Mutations in an antibody Fv against a DUF4189 domain-containing protein

The target is a DUF4189 domain-containing protein from Actinomycetes: MSVLATGALVVSGLALAPSAQAAVTDCPNESGYLCFWVNANYGGAMGKVSGNNTYWGNFTGGCNSTQRWNDCASAIRNEGLSCEAVVYEAANYGGSSWVINRDTQAADLTKWGKPSGGNWNDVISSNNWWCG

The starting Fv, numbered sequentially along each chain: VH: DVQLQESGPSLVKPSQTLSLTCSVTGDSVTSRGWSWIRKFPGNRLEYMGYVDYDGTSKYNPSLKSRISITRDTSKNQYYLDLNSVTTEDTATYYCANTVLGYWGQGTLVTVSA VL: DIVLTQSPATLSVTPGNSVSLSCRASQSINNNLHWYQQKSHESPRLLIKAASQLVSGIPSRFSGSGSGTDFTLSINSVETEDFGMYFCQQNALLLVTFGGGTKLEIK

The predicted pose of the binder on its target:
């Protein structure tokens, strides 16, 4: 592991908080993905999906107790090419749902309520899409 | 540069089938979902249904027994068929994609004896 | 079904003044609320998506706010080209529904 590879000098690099715009552009416009982040304001690790997913616990690199993505995301951005994303509280499209409109994002999921009570922070476990 | 254009009759008699065509240019009918929306006299808008990118269709439950939305990928068109019309079906009919904000010009269809 | 109630039904304004149009949803829809303008003999034109996101090409005098059940379209310094019908639309439940509209007319 080189010092330059740590980006510590690059970013001095890691001592600098990335701007919200720089981190959000890790999910490029019209990339075809639904992107999501461990922390609010597009912070921490980012995950992405392009299809229907019955269980986000199948994806590694998240922040839950098994380092998976179910019940982990705190920010989200839909850059799908044609469709609204639909996210769900439970696996298999279960529980409350929320439509993330195409070309929109939410920097802090604690700000968004869900029908079953609480907010969308750290609860998303599956997704599909609505195209028309 | 995506354009939607409705075509079909402007007058239909009660009990007949209203049939409209939407011609899509600048995009493929297979790349998105495409919907029919109508505006009644008095400015009420009703979402009628759509055909999805894979050719499956979904309909407003209030119309489910009378409506069919289909497509022809070789002509890059999709269609509305509304059976057993009454004067209450008089409206301006739009083809649209609400996700991307695409709308045709609309076509007025009058149902009258 | 989600019912969207727009008020007022008609709003008269002198050009240059600012207005706010209301849309109220029968249940919470988070930010799944969109605003359209429709002038006479034209198709609907999307102005605001997801409650507050201004669509590319729409003048910056238009803005949207609200979440949950109460939403507002604001027009700062109304211009003569702004007169016409305004509709809200929701896609929180995937049977899309529209509000009854607000007519913006010259005072």

All structures and effects here are computed predictions, with no experimental test behind them.

Design 1. With heavy-chain tyrosine 50 to phenylalanine and threonine 98 to leucine, predicted engagement with the target holds about steady. Without its hydroxyl, ring 50 moves from target Gly132 to Trp130, while Leu98 remains peripheral. Heavy-chain Val99 gains contact with target Cys131, but heavy-chain Tyr47 loses its hydrogen bond to the Gly132 backbone. These may cancel, and the starting Fv remains the reference.

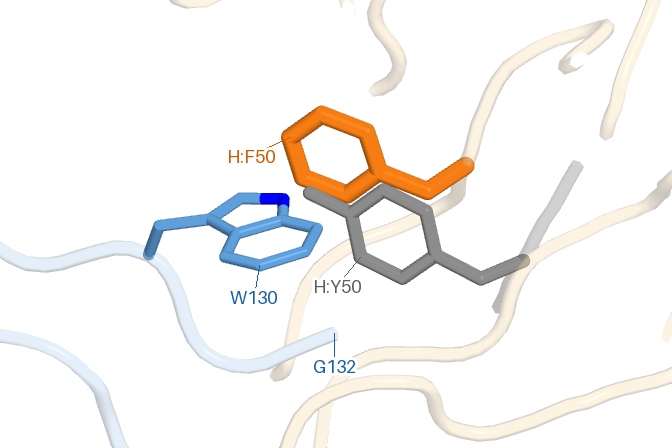
Heavy-chain tyrosine 50 to phenylalanine near target Trp130 and Gly132, with the old side chain gray, the new one orange and target residues blue. Here and below, any dashes link polar atoms that lie close in one sampled model; a bond that most other predictions lack is treated as absent in the text.

Design 2. Heavy-chain arginine 32 to lysine, tryptophan 34 to glutamine and tyrosine 50 to phenylalanine together seem, in the model, to hurt binding badly. In the reference, Arg32 rests against target Ser82, Tyr50 meets Gly132, and Trp34 has no consistent contact. The variant cannot be placed reliably, and no single mutation can be blamed.

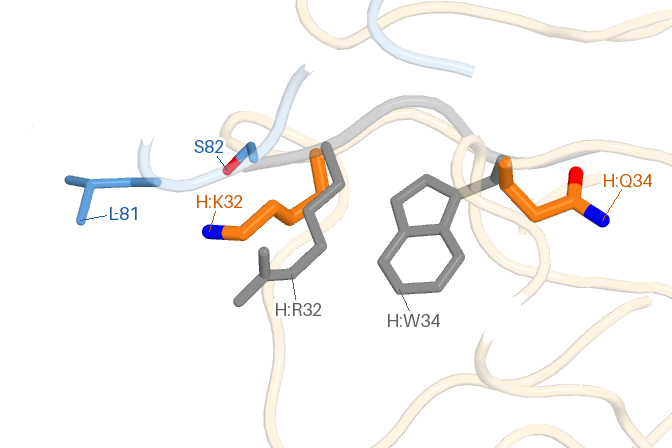
Heavy-chain arginine 32 to lysine and tryptophan 34 to glutamine, overlaid on the earlier pose near target Leu81 and Ser82.

Design 3. Heavy-chain tyrosine 50 to leucine with leucine 100 to phenylalanine shows much poorer predicted binding. One mutation removes the ring beside target Gly132, and the other enlarges the side chain lying against target Arg102. Either could spoil the fit, but there is no dependable pose to inspect.

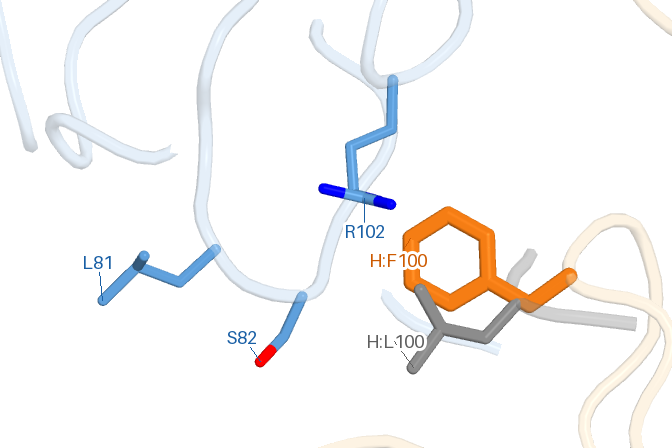
Heavy-chain leucine 100 to phenylalanine, overlaid on the earlier pose near target Leu81, Ser82 and Arg102.

Design 4. For heavy-chain arginine 32 to lysine alone, computed affinity is far below the reference. Lysine keeps the charge but lacks the flat guanidinium group, which may matter beside target Ser82 in this background. The placement becomes uncertain, and this mutation could suffice to explain design 2.

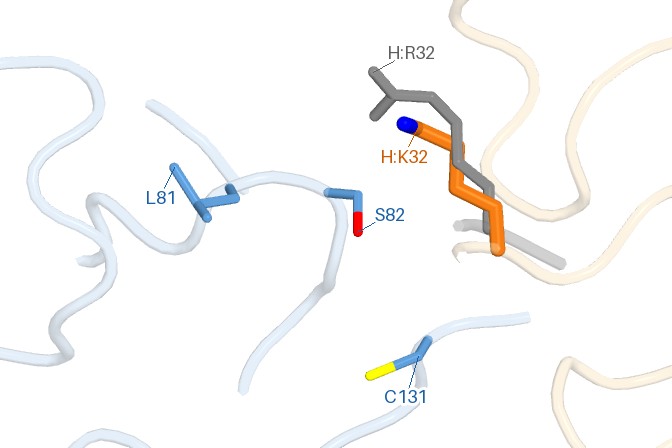
Heavy-chain arginine 32 to lysine, with target Leu81, Ser82 and Cys131.

Design 5. With light-chain asparagine 31 to tyrosine and valine 96 to phenylalanine, predicted engagement fades sharply. The original residues lie against target Trp112 and Trp130, respectively. Aromatic rings can pair well with tryptophan, but no convincing complex emerges, perhaps because one or both lack room.

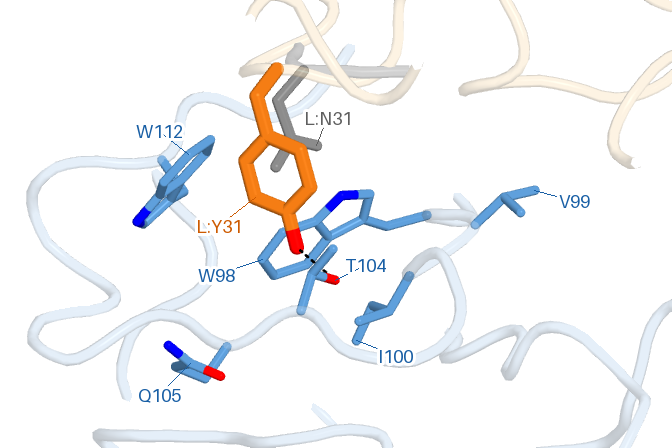
Light-chain asparagine 31 to tyrosine, with target Trp98, Val99, Ile100, Thr104, Gln105 and Trp112.

Design 6. Heavy-chain serine 35 to lysine and threonine 98 to alanine, with light-chain asparagine 91 to serine, are predicted to hurt binding severely. Asn91 hydrogen-bonds to target Glu84 and Asn101, which serine may be too short to reach. Lysine also brings length and charge where Ser35 only grazes target Gly132. With three mutations and no reliable pose, the cause stays open.

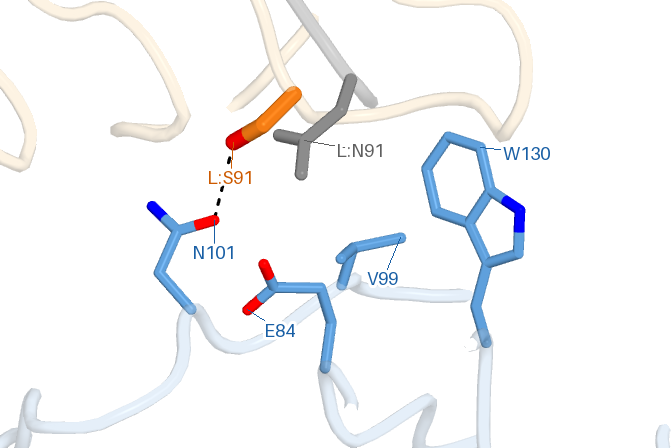
Light-chain asparagine 91 to serine, with target Glu84, Val99, Asn101 and Trp130.

Design 7. Light-chain asparagine 91 to tyrosine alone shows far poorer modelled binding. A large ring replaces the compact amide that bonds to target Glu84 and Asn101, and the Fv no longer settles into a clear position. The site probably needs a small, well-placed polar group.

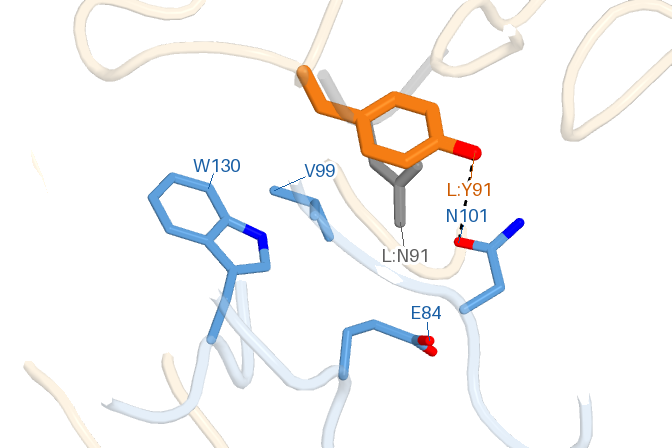
Light-chain asparagine 91 to tyrosine, with target Glu84, Val99, Asn101 and Trp130.

Design 8. For heavy-chain serine 31 to valine with serine 35 to tyrosine, expected affinity is much lower than the reference. The serines only brush target Ser82 and Gly132, respectively. Tyrosine may crowd the target's C-terminus, though the uncertain pose cannot confirm this.

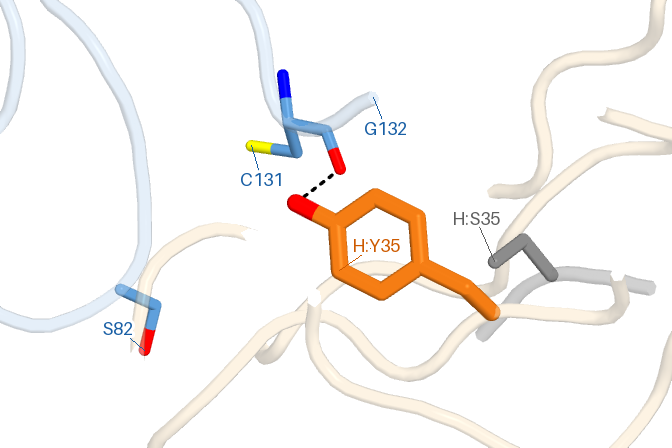
Heavy-chain serine 35 to tyrosine, with target Ser82, Cys131 and Gly132.

Design 9. With heavy-chain threonine 98 to tryptophan, predicted engagement falls steeply. Threonine makes only glancing contact with target Trp130 and Gly132, and the variant has no trustworthy placement. Since leucine is tolerated in design 1, the indole probably exceeds the available space.

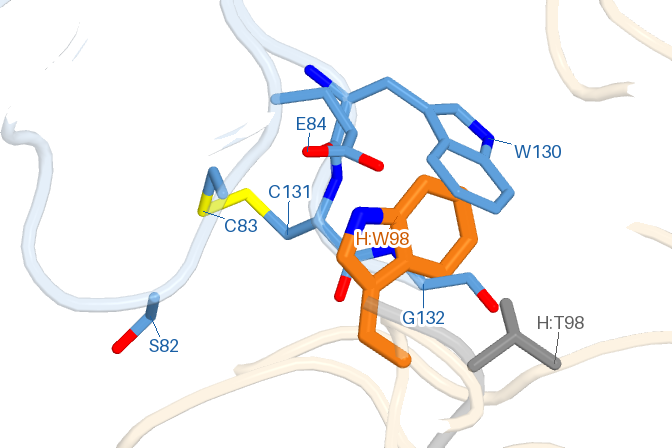
Heavy-chain threonine 98 to tryptophan, overlaid on the earlier pose near target Ser82, Cys83, Glu84, Trp130, Cys131 and Gly132.

Design 10. Heavy-chain serine 31 to isoleucine and tyrosine 50 to tryptophan, with light-chain asparagine 32 to threonine, seem very harmful to modelled binding. Asn32 hydrogen-bonds to the target's Val99 backbone and to Asn101. Shorter threonine may miss both, but the two bulkier heavy-chain residues could equally be responsible, and no clear pose settles it.

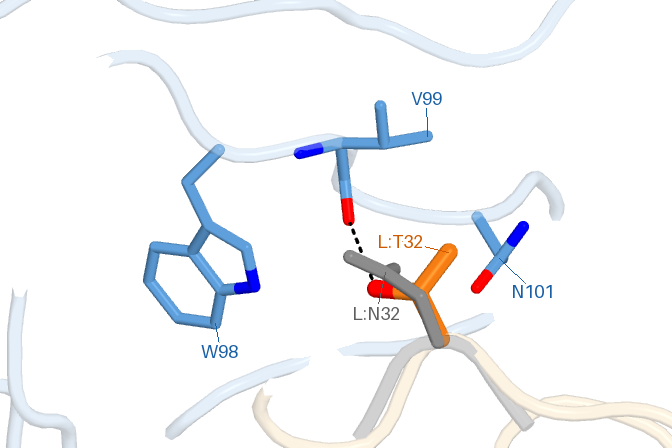
Light-chain asparagine 32 to threonine, with target Trp98, Val99 and Asn101.

Design 11. Heavy-chain tyrosine 50 to phenylalanine and threonine 98 to leucine, with light-chain alanine 92 to isoleucine, show better predicted binding. Only Ile92 distinguishes this from design 1, so it earns the credit in this background. Where alanine skims target Val99, isoleucine lies against target Trp98 and makes a backbone-to-backbone hydrogen bond with Val99. Its branched side chain plausibly suits both the indole and pairing with a strand. Light-chain Asn32 trades its bond to target Asn101 for one to Trp98. Phe50, Leu98 and light-chain Asn91 all meet target Trp130, while the heavy-chain Tyr47 bond is again lost. This becomes the reference.

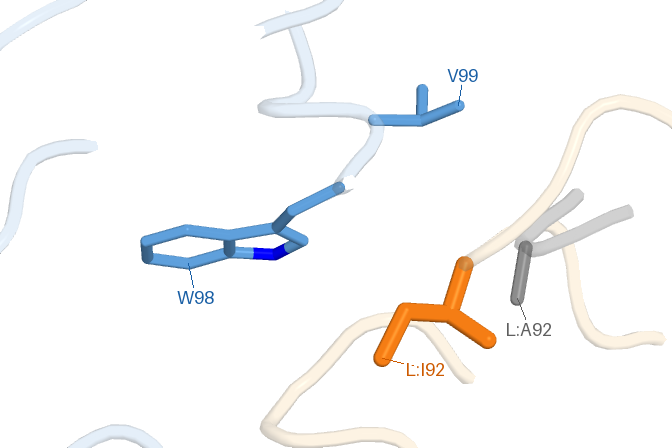
Light-chain alanine 92 to isoleucine, with target Trp98 and Val99.

Design 12. For heavy-chain tryptophan 34 to glutamine, computed affinity is higher than the reference. Both residues scarcely reach target Gly132, so the contacts do not explain the gain. The mutation is carried forward.

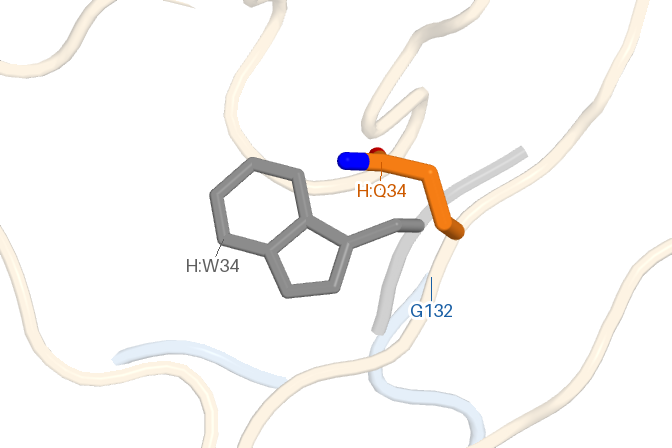
Heavy-chain tryptophan 34 to glutamine, with target Gly132.

Design 13. With heavy-chain asparagine 97 to leucine and light-chain asparagine 91 to proline, predicted engagement largely fades. In the reference, Asn97 hydrogen-bonds to the target's Cys131 backbone and Asn91 to target Asn101. Neither new side chain can make such a bond, and proline also constrains the loop. Either change may explain why no reliable complex forms.

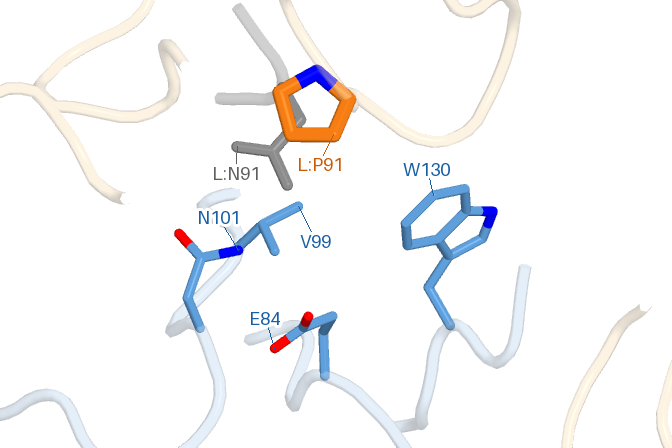
Light-chain asparagine 91 to proline, with target Glu84, Val99, Asn101 and Trp130.

Design 14. Light-chain leucine 93 to isoleucine with valine 96 to serine seems to help predicted binding. Position 93 stays at the fringe of target Ser97 and Val99, and Ser96 gives up valine's contact with target Trp130. Meanwhile, light-chain Leu94 gains packing against target Val99. The loop may sit better, though neither mutation is tested alone. Both enter the reference.

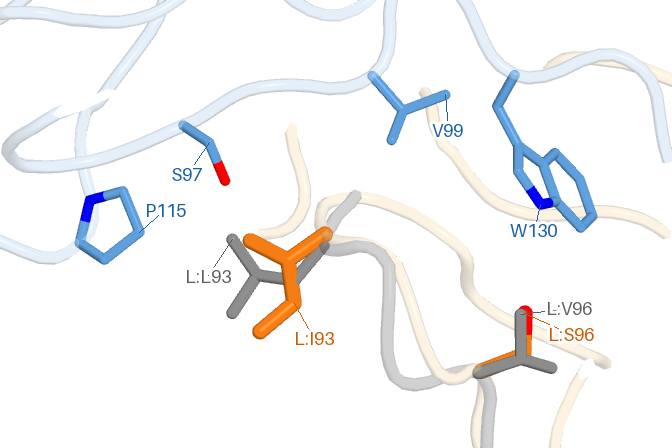
Light-chain leucine 93 to isoleucine and valine 96 to serine, with target Ser97, Val99, Pro115 and Trp130.

Design 15. Heavy-chain arginine 32 to lysine with phenylalanine 50 to tyrosine shows essentially unchanged predicted binding. Lysine keeps the hydrogen bond that arginine now makes to target Ser82 and adds contact with Cys131, while either ring rests on target Trp130. The contrast with design 4 suggests that tolerance for lysine depends on the surrounding interface. The reference is retained.

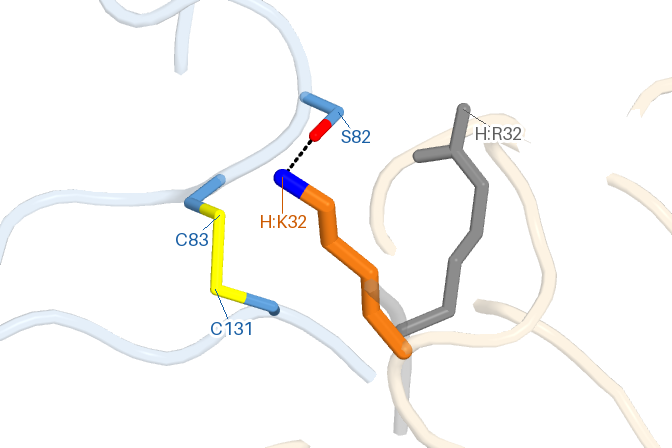
Heavy-chain arginine 32 to lysine, with target Ser82, Cys83 and Cys131.

Design 16. For heavy-chain valine 99 to isoleucine, with light-chain isoleucine 93 to glycine and leucine 94 to isoleucine, predicted affinity is far below the reference. Ile99 keeps most of valine's contacts but loses target Cys83. Ile94 leaves target Val99 and only grazes Trp130, and heavy-chain Leu98 also loses its packing on Trp130. Glycine may loosen the loop as well. Thinner hydrophobic packing is a plausible cause, but the mutations cannot be separated.

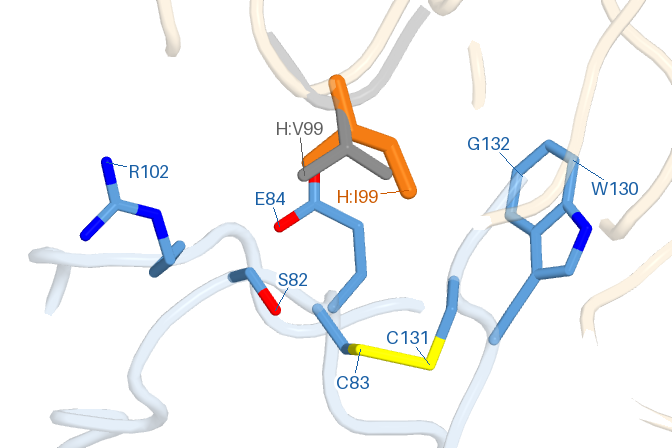
Heavy-chain valine 99 to isoleucine, with target Ser82, Cys83, Glu84, Arg102, Trp130, Cys131 and Gly132.

The best overall is design 14, with a confidently modelled interface and far better predicted binding than the start. It carries heavy-chain Gln34, Phe50 and Leu98, and light-chain Ile92, Ile93 and Ser96: VH: DVQLQESGPSLVKPSQTLSLTCSVTGDSVTSRGQSWIRKFPGNRLEYMGFVDYDGTSKYNPSLKSRISITRDTSKNQYYLDLNSVTTEDTATYYCANLVLGYWGQGTLVTVSA VL: DIVLTQSPATLSVTPGNSVSLSCRASQSINNNLHWYQQKSHESPRLLIKAASQLVSGIPSRFSGSGSGTDFTLSINSVETEDFGMYFCQQNIILLSTFGGGTKLEIK

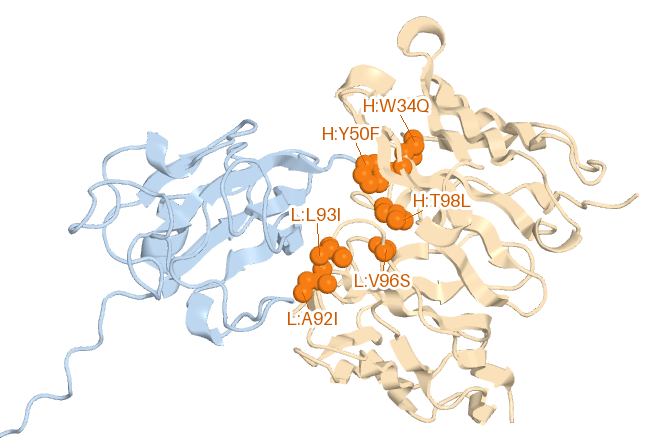
The whole final complex, with the target pale blue, the Fv pale orange and side chains that differ from the start as orange spheres.

The predictions favor close hydrophobic packing around two target tryptophans. Trp130 is met by a six-membered ring at heavy-chain 50 and by medium aliphatic residues: heavy-chain Leu98 and Val99 and light-chain Leu94. Trp98 suits light-chain Ile92, whose backbone pairs with target Val99.

Around these, the models favor compact polar residues. Light-chain Asn30, Asn31 and Asn32 line the patch formed by target Trp98 and Trp112, and light-chain Asn91 bonds to target Asn101. Heavy-chain Gly33, Ser35, Asp52 and Asn97 hydrogen-bond to the backbone of target Cys131 and Gly132. Arginine is the safer choice at heavy-chain 32, and glutamine is preferred at 34 for reasons the contacts leave unclear.

The predictions argue against tryptophan at heavy-chain 98 and against replacing light-chain Asn91. Less certainly, since these come only in combinations, they discourage large side chains at heavy-chain 35 and light-chain 31 or 96, and changes to heavy-chain Val99 or light-chain Leu94.